Client: How does a binder grip a site that mixes greasy side chains, charges and an exposed strand edge? My target is an Sm domain-containing protein from Dothideomycetes, and my binder is a nanobody.

Target: MSNERAVGYLTQLIGKTLRITVTDNRMFEGQMKCTDRDRNVILALTHEYRPPSEEAIKKAIAESGSSSVTLPHSSRFMGLVVVPGEHITKIELEDRSLNQPPVL

Starting design: EVQLVESGGGLVQPGGSLTLSCAASGFTISGFNLAWYRQAPGKKRELVAGVDLAGDTIYMDSVKGRFTISRDNAKNSVYLQMNSLRAEDTAVYYCAAHDAGDSPDGLSYWGQGTLVTVSS

Predicted structure:
């Protein structure tokens, strides 16, 4: 029994730079290298972006004296990452990955 | 010339419905995986829904249960039925056709987009 057709759509994204959001709101940005029949997505040259912790937000509010703050996501280079398909909530394409024929 | 032309966008109230259509010309969709993407101002283009050659579908969590993608090879068209629309669904919607071949460098064709605005 084969399940290769269940992932056929995702194979068209191979070679593109994707930003994938998962259920815990982490984001992974990297080059899609392959997918498998369980809808896992394998990214290369991947950066992980993690939202600030609740403690970090509370500390920044206390130090700023403001009712709200803007904090950046923390980031780190992960290299090769396997993102389980069941955890994927959003798939975004980088603008350079929008594959249109060049206008001459 | 290969073209994908979207239509059916417009202004709709929250909770409303729209049907987007995408007509292909210059090629037949039967050999392609098809998808709808959307892009709001200042954001990246995000996947909404896809349908492969076998008719198997994928939906992102933000639209699952509200949107339905379908293909009609006889009309060389792909559709997106959008129900229970919300303000966050406001975007330009693009249809895309991806060559179903094995090449990782396979070409994708994109339409020019149709605007959907959900507001009261």
């Amino acid at each position: 029994m084969s399940n290769e057709r269940a992932v056929g759509y995702l194979t068209q994204l191979i070679g593109k730079t994707l930003r994938i959001t998962v259920t815990d709101n982490r984001m992974f940005e990297g080059q899609m290298k392959c997918t498998d029949r369980d809808r896992n997505v394998i990214l290369a040259l991947t950066h992980e972006y993690r939202p600030p912790s609740e403690e970090a937000i509370k500390k920044a509010i206390a130090e700023s004296g403001s009712s709200s703050v803007t904090l950046p996501h923390s980031s780190r280079f992960m290299g090769l990452v396997v993102v389980p398909g069941e955890h994927i909530t959003k798939i975004e394409l980088e603008d350079r990955s929008l594959n249109q024929p060049p206008v001459l | 010339e290969v073209q994908l032309v979207e239509s059916g966008g417009g202004l709709v109230q929250p909770g409303g419905s729209l049907t987007l259509s995408c007509a292909a010309s210059g090629f037949t969709i039967s050999g392609f995986n098809l998808a709808w993407y959307r892009q709001a101002p200042g954001k990246k283009r995000e996947l909404v829904a896809g349908v492969d050659l076998a008719g198997d579908t994928i939906y992102m969590d933000s639209v699952k249960g509200r949107f339905t993608i379908s293909r009609d090879n006889a009309k060389n068209s792909v559709y997106l039925q959008m129900n229970s629309l919300r303000a966050e669904d406001t975007a330009v919607y693009y249809c895309a056709a991806h060559d179903a071949g094995d090449s990782p460098d396979g070409l994708s064709y994109w339409g020019q987009g149709t605007l959907v605005t959900v507001s009261s």

Consultant: It has to cover the greasy parts while satisfying the polar ones. The structures here are computer models, and the outcomes are predicted from them, not measured. Numbering each chain sequentially, binder R45 and L47 form backbone hydrogen bonds with target strand residues L93 and I91. Binder N33, A35, Y37, L47 and H98 surround Y9 on a target helix.

Client: Rate binder mutations N to Y at position 33 and D to Y at position 56, together, as positive, negative or null for affinity.

Consultant: Negative, the prediction says. In CDR1, N33 rests against target Y9 and Q12, while D56 in CDR2 grazes target R5. The variant can't be placed reliably, so contacts don't explain the loss.

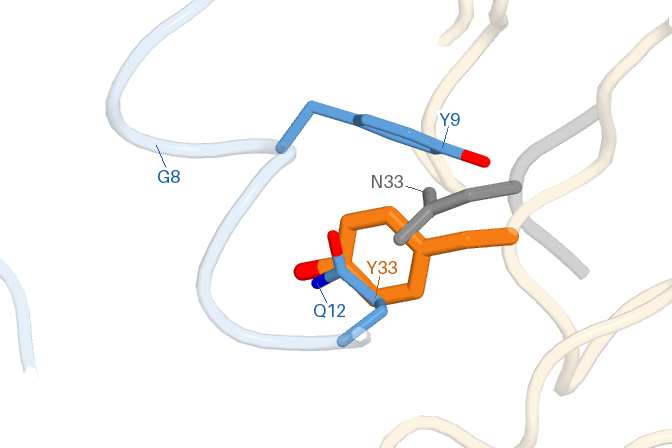
N to Y at position 33 near target G8, Y9 and Q12, with the old side chain gray, the new one orange and the target blue. Only one of the repeated predictions is pictured each time, with dashes for its possible hydrogen bonds; only those that persist from model to model count as bonds in the text.

Client: Does H to Y at position 98 bind more tightly than the working design?

Consultant: No, about as tightly in the model. This CDR3 residue keeps target Q12 but leaves Y9. The binder shifts, losing its Y37 hydrogen bond to target Y9, though new contacts with target G8, R39 and E92 may compensate. The starting design stays.

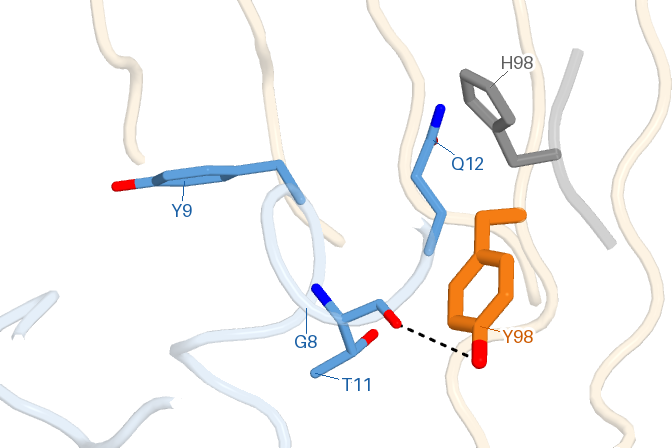
H to Y at position 98, beside target Y9 and Q12.

Client: Say whether D to N at position 56 with A to P at position 100 raises binding.

Consultant: It doesn't; it lowers predicted binding. The original residues only brush target R5 and Q12, respectively. One mutation removes a charge and the other constrains the CDR3 backbone, but without a dependable structure the cause stays open.

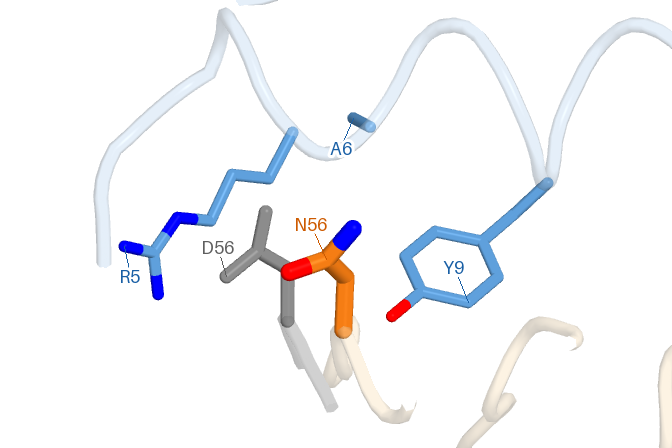
D to N at position 56, near target R5, A6 and Y9.

Client: Rate L to V at position 34 with I to F at position 58.

Consultant: Strongly positive, by prediction, and this becomes the working design. In CDR2, I58 hardly reaches target Y9 and L10, whereas F58 lies against target R5, A6 and Y9. A broad ring plausibly suits that helix face. The binder shifts, gaining hydrogen bonds from its T57 backbone to target R5 and from Q39 to target D95. V34 makes no lasting contact, but this pair alone can't apportion credit.

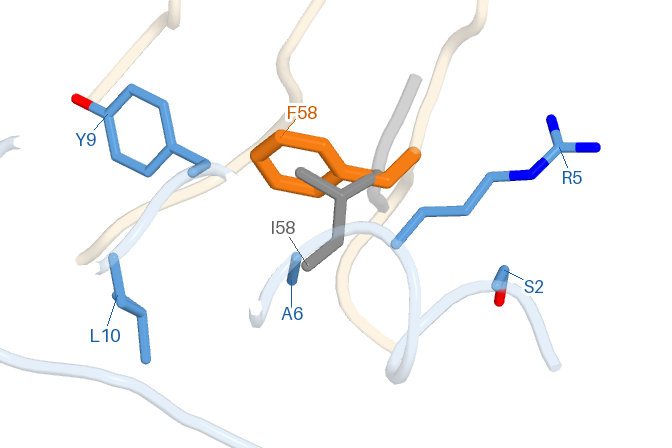
I to F at position 58, with target R5, A6, Y9 and L10.

Client: Does F to I at position 58 with D to H at position 99 bind more tightly?

Consultant: No, it is modelled as far weaker. Isoleucine touches target A6 and Y9 but misses R5, and binder T57 loses its backbone hydrogen bond. H99 gives up a faint contact with target Q12. Losing the ring is the likelier cause.

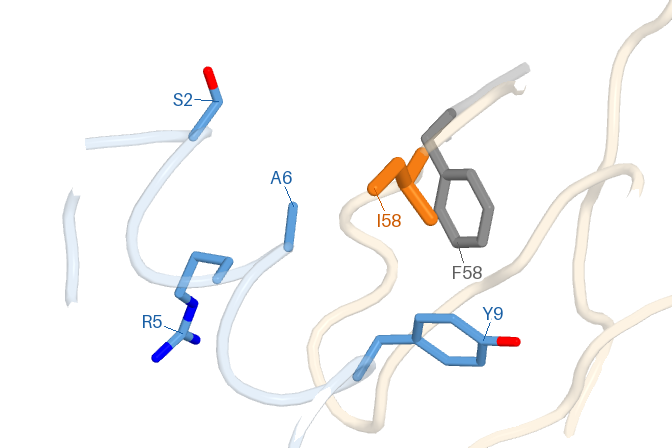
F to I at position 58, facing target R5, A6 and Y9.

Client: Say whether A to S at position 35 raises binding.

Consultant: It doesn't; computed binding falls. A35 nestles against target Y9, while serine holds no steady contact, and binder Q39 loses its bond to target D95. A hydroxyl probably suits this spot less than a plain methyl.

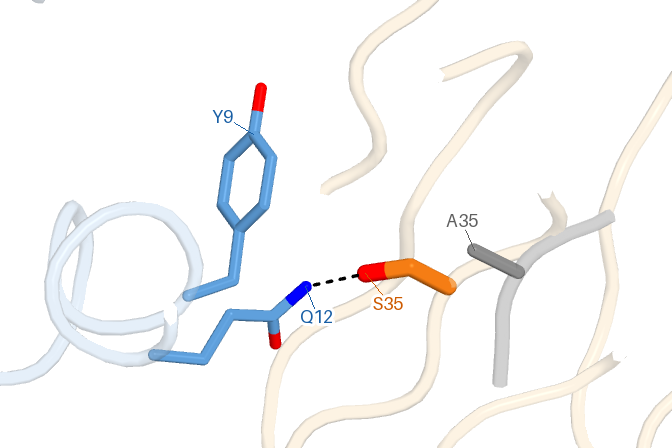
A to S at position 35, near target Y9 and Q12.

Client: Rate F to G at position 58 with H to D at position 98.

Consultant: Null, as predicted, so neither is kept. Glycine surrenders the ring's packing, and D98 trades histidine's hydrogen bond to target Y9 for one to the target's Q12 backbone. In the shifted binder, N33 bonds to the target's G8 backbone and Y37 to target Q12, which may offset the loss.

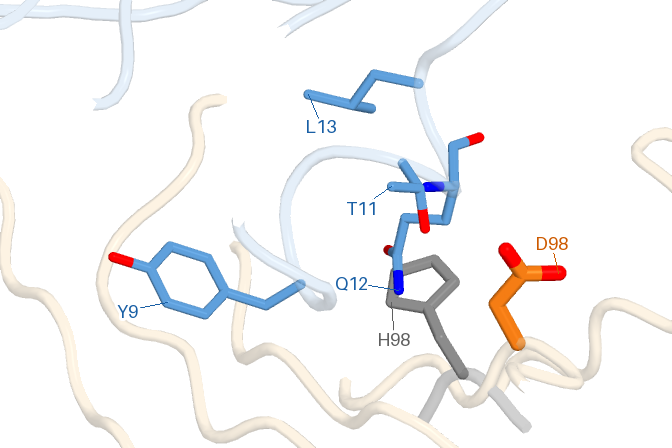
H to D at position 98, with target Y9, Q12 and L13.

Client: Does D to N at position 56 with F to V at position 58 bind more tightly?

Consultant: No, far less tightly by prediction. D56 only skims target R5, whereas F58 covers target R5, A6 and Y9. Valine may be too short to substitute, but no trustworthy placement emerges to show it.

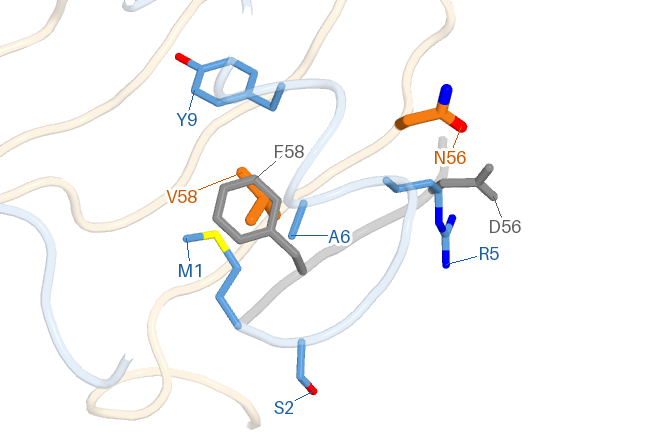
F to V at position 58 and D to N at position 56, near target R5, A6 and Y9.

Client: Say whether F to E at position 58 with Y to R at position 59 raises binding.

Consultant: It doesn't; expected binding drops sharply. Two CDR2 rings become charges, one where F58 meets the helix and one where Y59 brushes target S2 and N3. Burying charge is generally costly, but this variant's contacts are too uncertain to interpret.

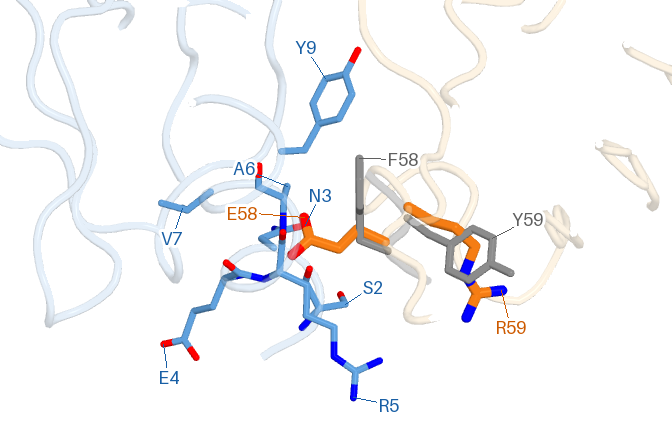
F to E at position 58 and Y to R at position 59, overlaid on the earlier pose near target S2, N3, R5 and Y9.

Client: Rate S to E at position 108.

Consultant: Positive in the model, and it joins the working design. Serine has no stable partner, while the longer, negative glutamate reaches from CDR3 to form a salt bridge with target K16 and a hydrogen bond to the target's N99 backbone. Meanwhile, binder H98 lets go of target Y9.

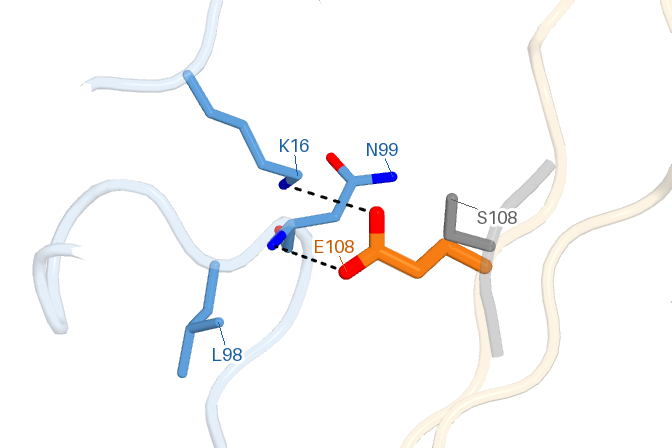
S to E at position 108, with target K16, L98 and N99.

Client: Does E to A at position 108 bind more tightly than that?

Consultant: No, predicted binding is about equal. The links to target K16 and N99 vanish, while binder H98 again leans on target Y9. The salt bridge therefore looks dispensable, though E108 stays.

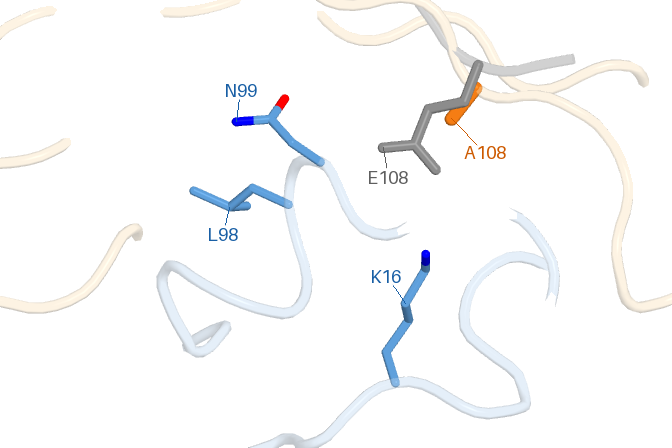
E to A at position 108, near target K16 and N99.

Client: Say whether F to I at position 58, alone, raises binding.

Consultant: It doesn't; it greatly lowers computed binding. Isoleucine settles on target Y9 and L10, leaving R5 and A6, and binder T57 loses its hydrogen bond. This isolates phenylalanine's advantage over isoleucine, probably a matter of shape and reach.

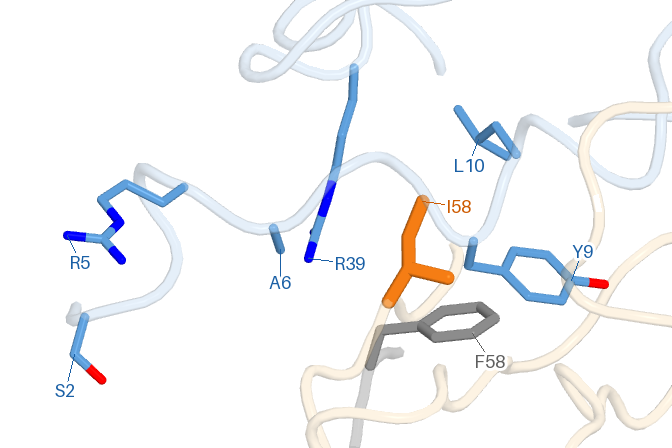
F to I at position 58, beside target R5, A6, Y9 and L10.

Client: Rate H to L at position 98.

Consultant: Strongly negative, by prediction. Leucine still touches target Q12, but the binder shifts and its T57 and F58 both lose target R5. A purely greasy side chain may sit poorly beside glutamine's amide, with effects across the interface.

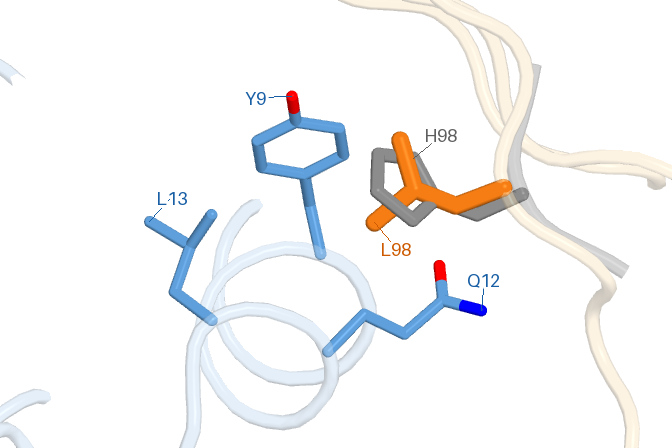
H to L at position 98, near target Y9, Q12 and L13.

Client: Does F to G at position 58 with H to D at position 98 tighten binding now that E108 is present?

Consultant: No, modelled binding is weaker. D98 keeps target Q12, and the bonds from binder N33 and Y37 to target G8 and Q12 reappear. But G58 scarcely reaches target Y9, and binder A35 and Y37 lose it. A pair that is neutral in one background can cost in another.

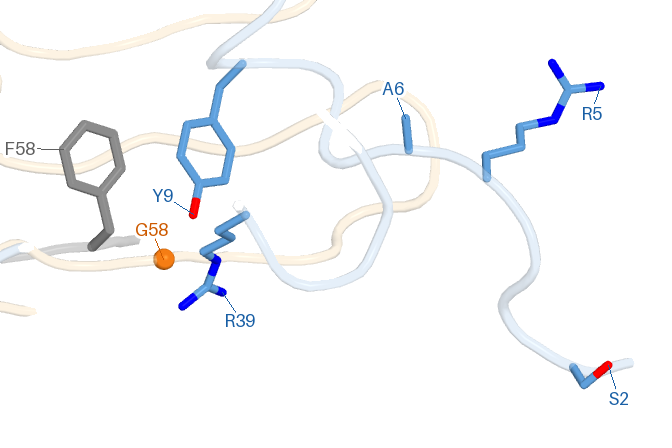
F to G at position 58, with target R5, A6 and Y9.

Client: Say whether H to F at position 98 raises binding.

Consultant: It doesn't; predicted binding falls steeply. Histidine lies against target Q12, while the variant has no reliable placement to explain the fall. Since tyrosine is tolerated in the starting design, a polar group may matter here.

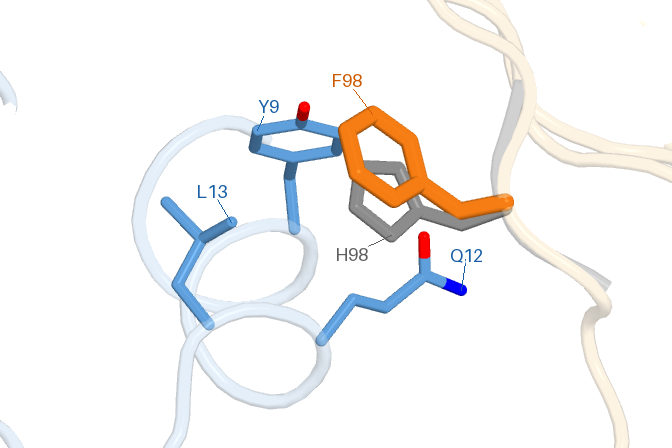
H to F at position 98, overlaid on the earlier pose beside target Y9, Q12 and L13.

Client: Rate T to W at position 57.

Consultant: Negative, as computed. The backbone hydrogen bond to target R5 goes, and tryptophan only grazes target N3 and R5. Its bulk may displace CDR2, and a new salt bridge from binder E46 to target K90 apparently doesn't compensate.

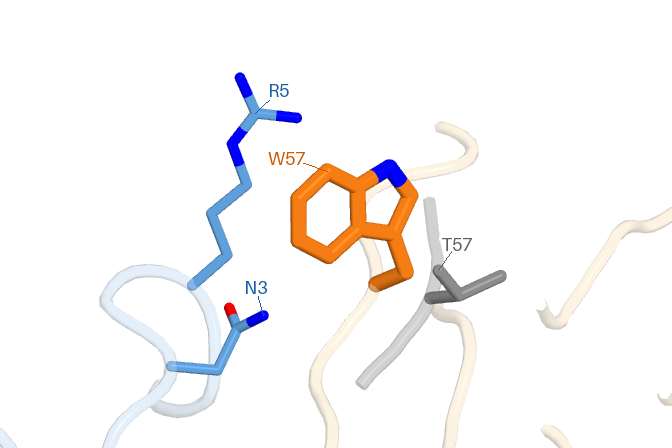
T to W at position 57, near target N3 and R5.

Client: Does F to L at position 58 bind more tightly?

Consultant: No, far less tightly in the model. Leucine leaves the helix for target R39, and binder T57 loses its bond to target R5. Greasiness alone seems insufficient.

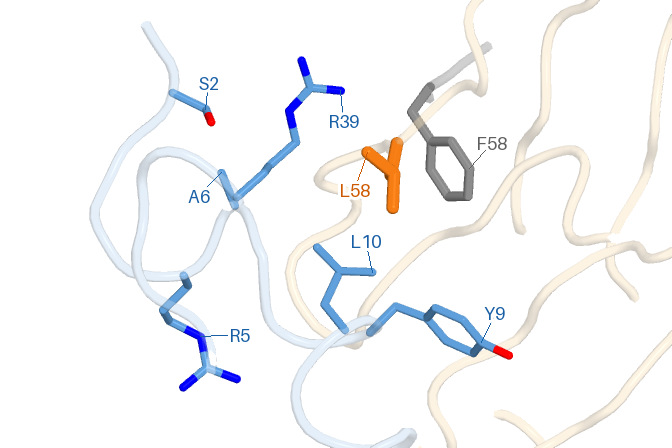
F to L at position 58, with target R5, Y9 and R39.

Client: Say whether F to G at position 58 with E to T at position 108 raises binding.

Consultant: It doesn't; expected binding is much lower. Glycine keeps only a trace of contact with target Y9, which binder A35 and Y37 lose, and threonine releases target K16 and N99. Since alanine is tolerated at 108, the missing ring is the likelier cause.

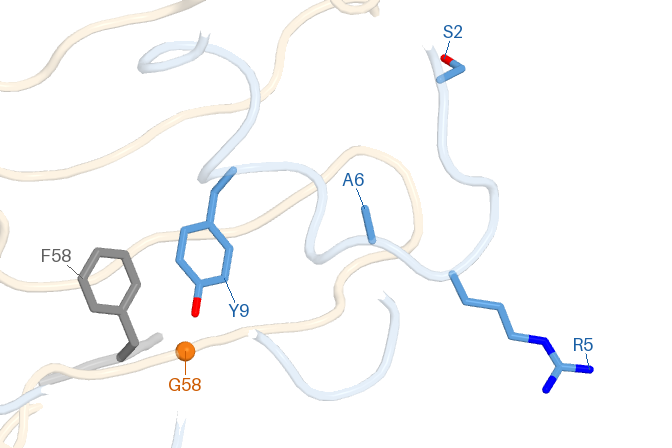
F to G at position 58, beside target S2, R5, A6 and Y9.

Client: Which design is best overall?

Consultant: The one carrying L to V at position 34, I to F at position 58 and S to E at position 108. It is predicted to bind far better than the start, with moderate confidence in its interface.

Final design: EVQLVESGGGLVQPGGSLTLSCAASGFTISGFNVAWYRQAPGKKRELVAGVDLAGDTFYMDSVKGRFTISRDNAKNSVYLQMNSLRAEDTAVYYCAAHDAGDSPDGLEYWGQGTLVTVSS

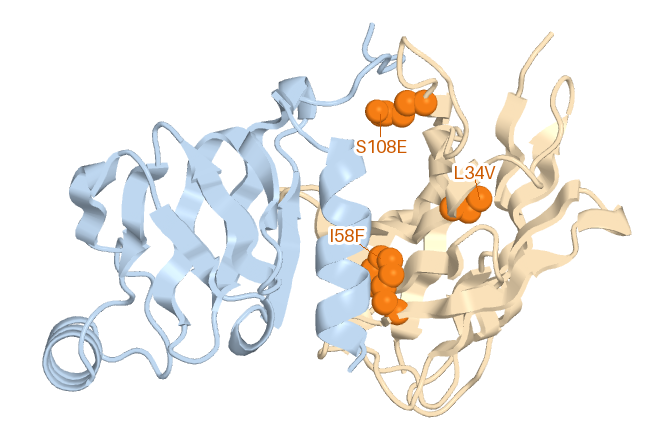
The final complex, with the target pale blue, the binder pale orange and the changed side chains as orange spheres.

Client: What does this target want from a binder?

Consultant: The predictions favor phenylalanine at binder position 58 against target R5, A6 and Y9, with T57's backbone bonded to target R5. They favor small, nonpolar A35 beside target Y9, and a side chain capable of hydrogen bonding, such as histidine, at 98 near target Q12. Glutamate at 108 beats serine, though alanine does about as well. Binder Y37 bonds to target Y9, and binder R45 and L47 pair with the target strand, but no mutation tests them. The predictions disfavor isoleucine or leucine at 58, tryptophan at 57, serine at 35, and leucine or phenylalanine at 98.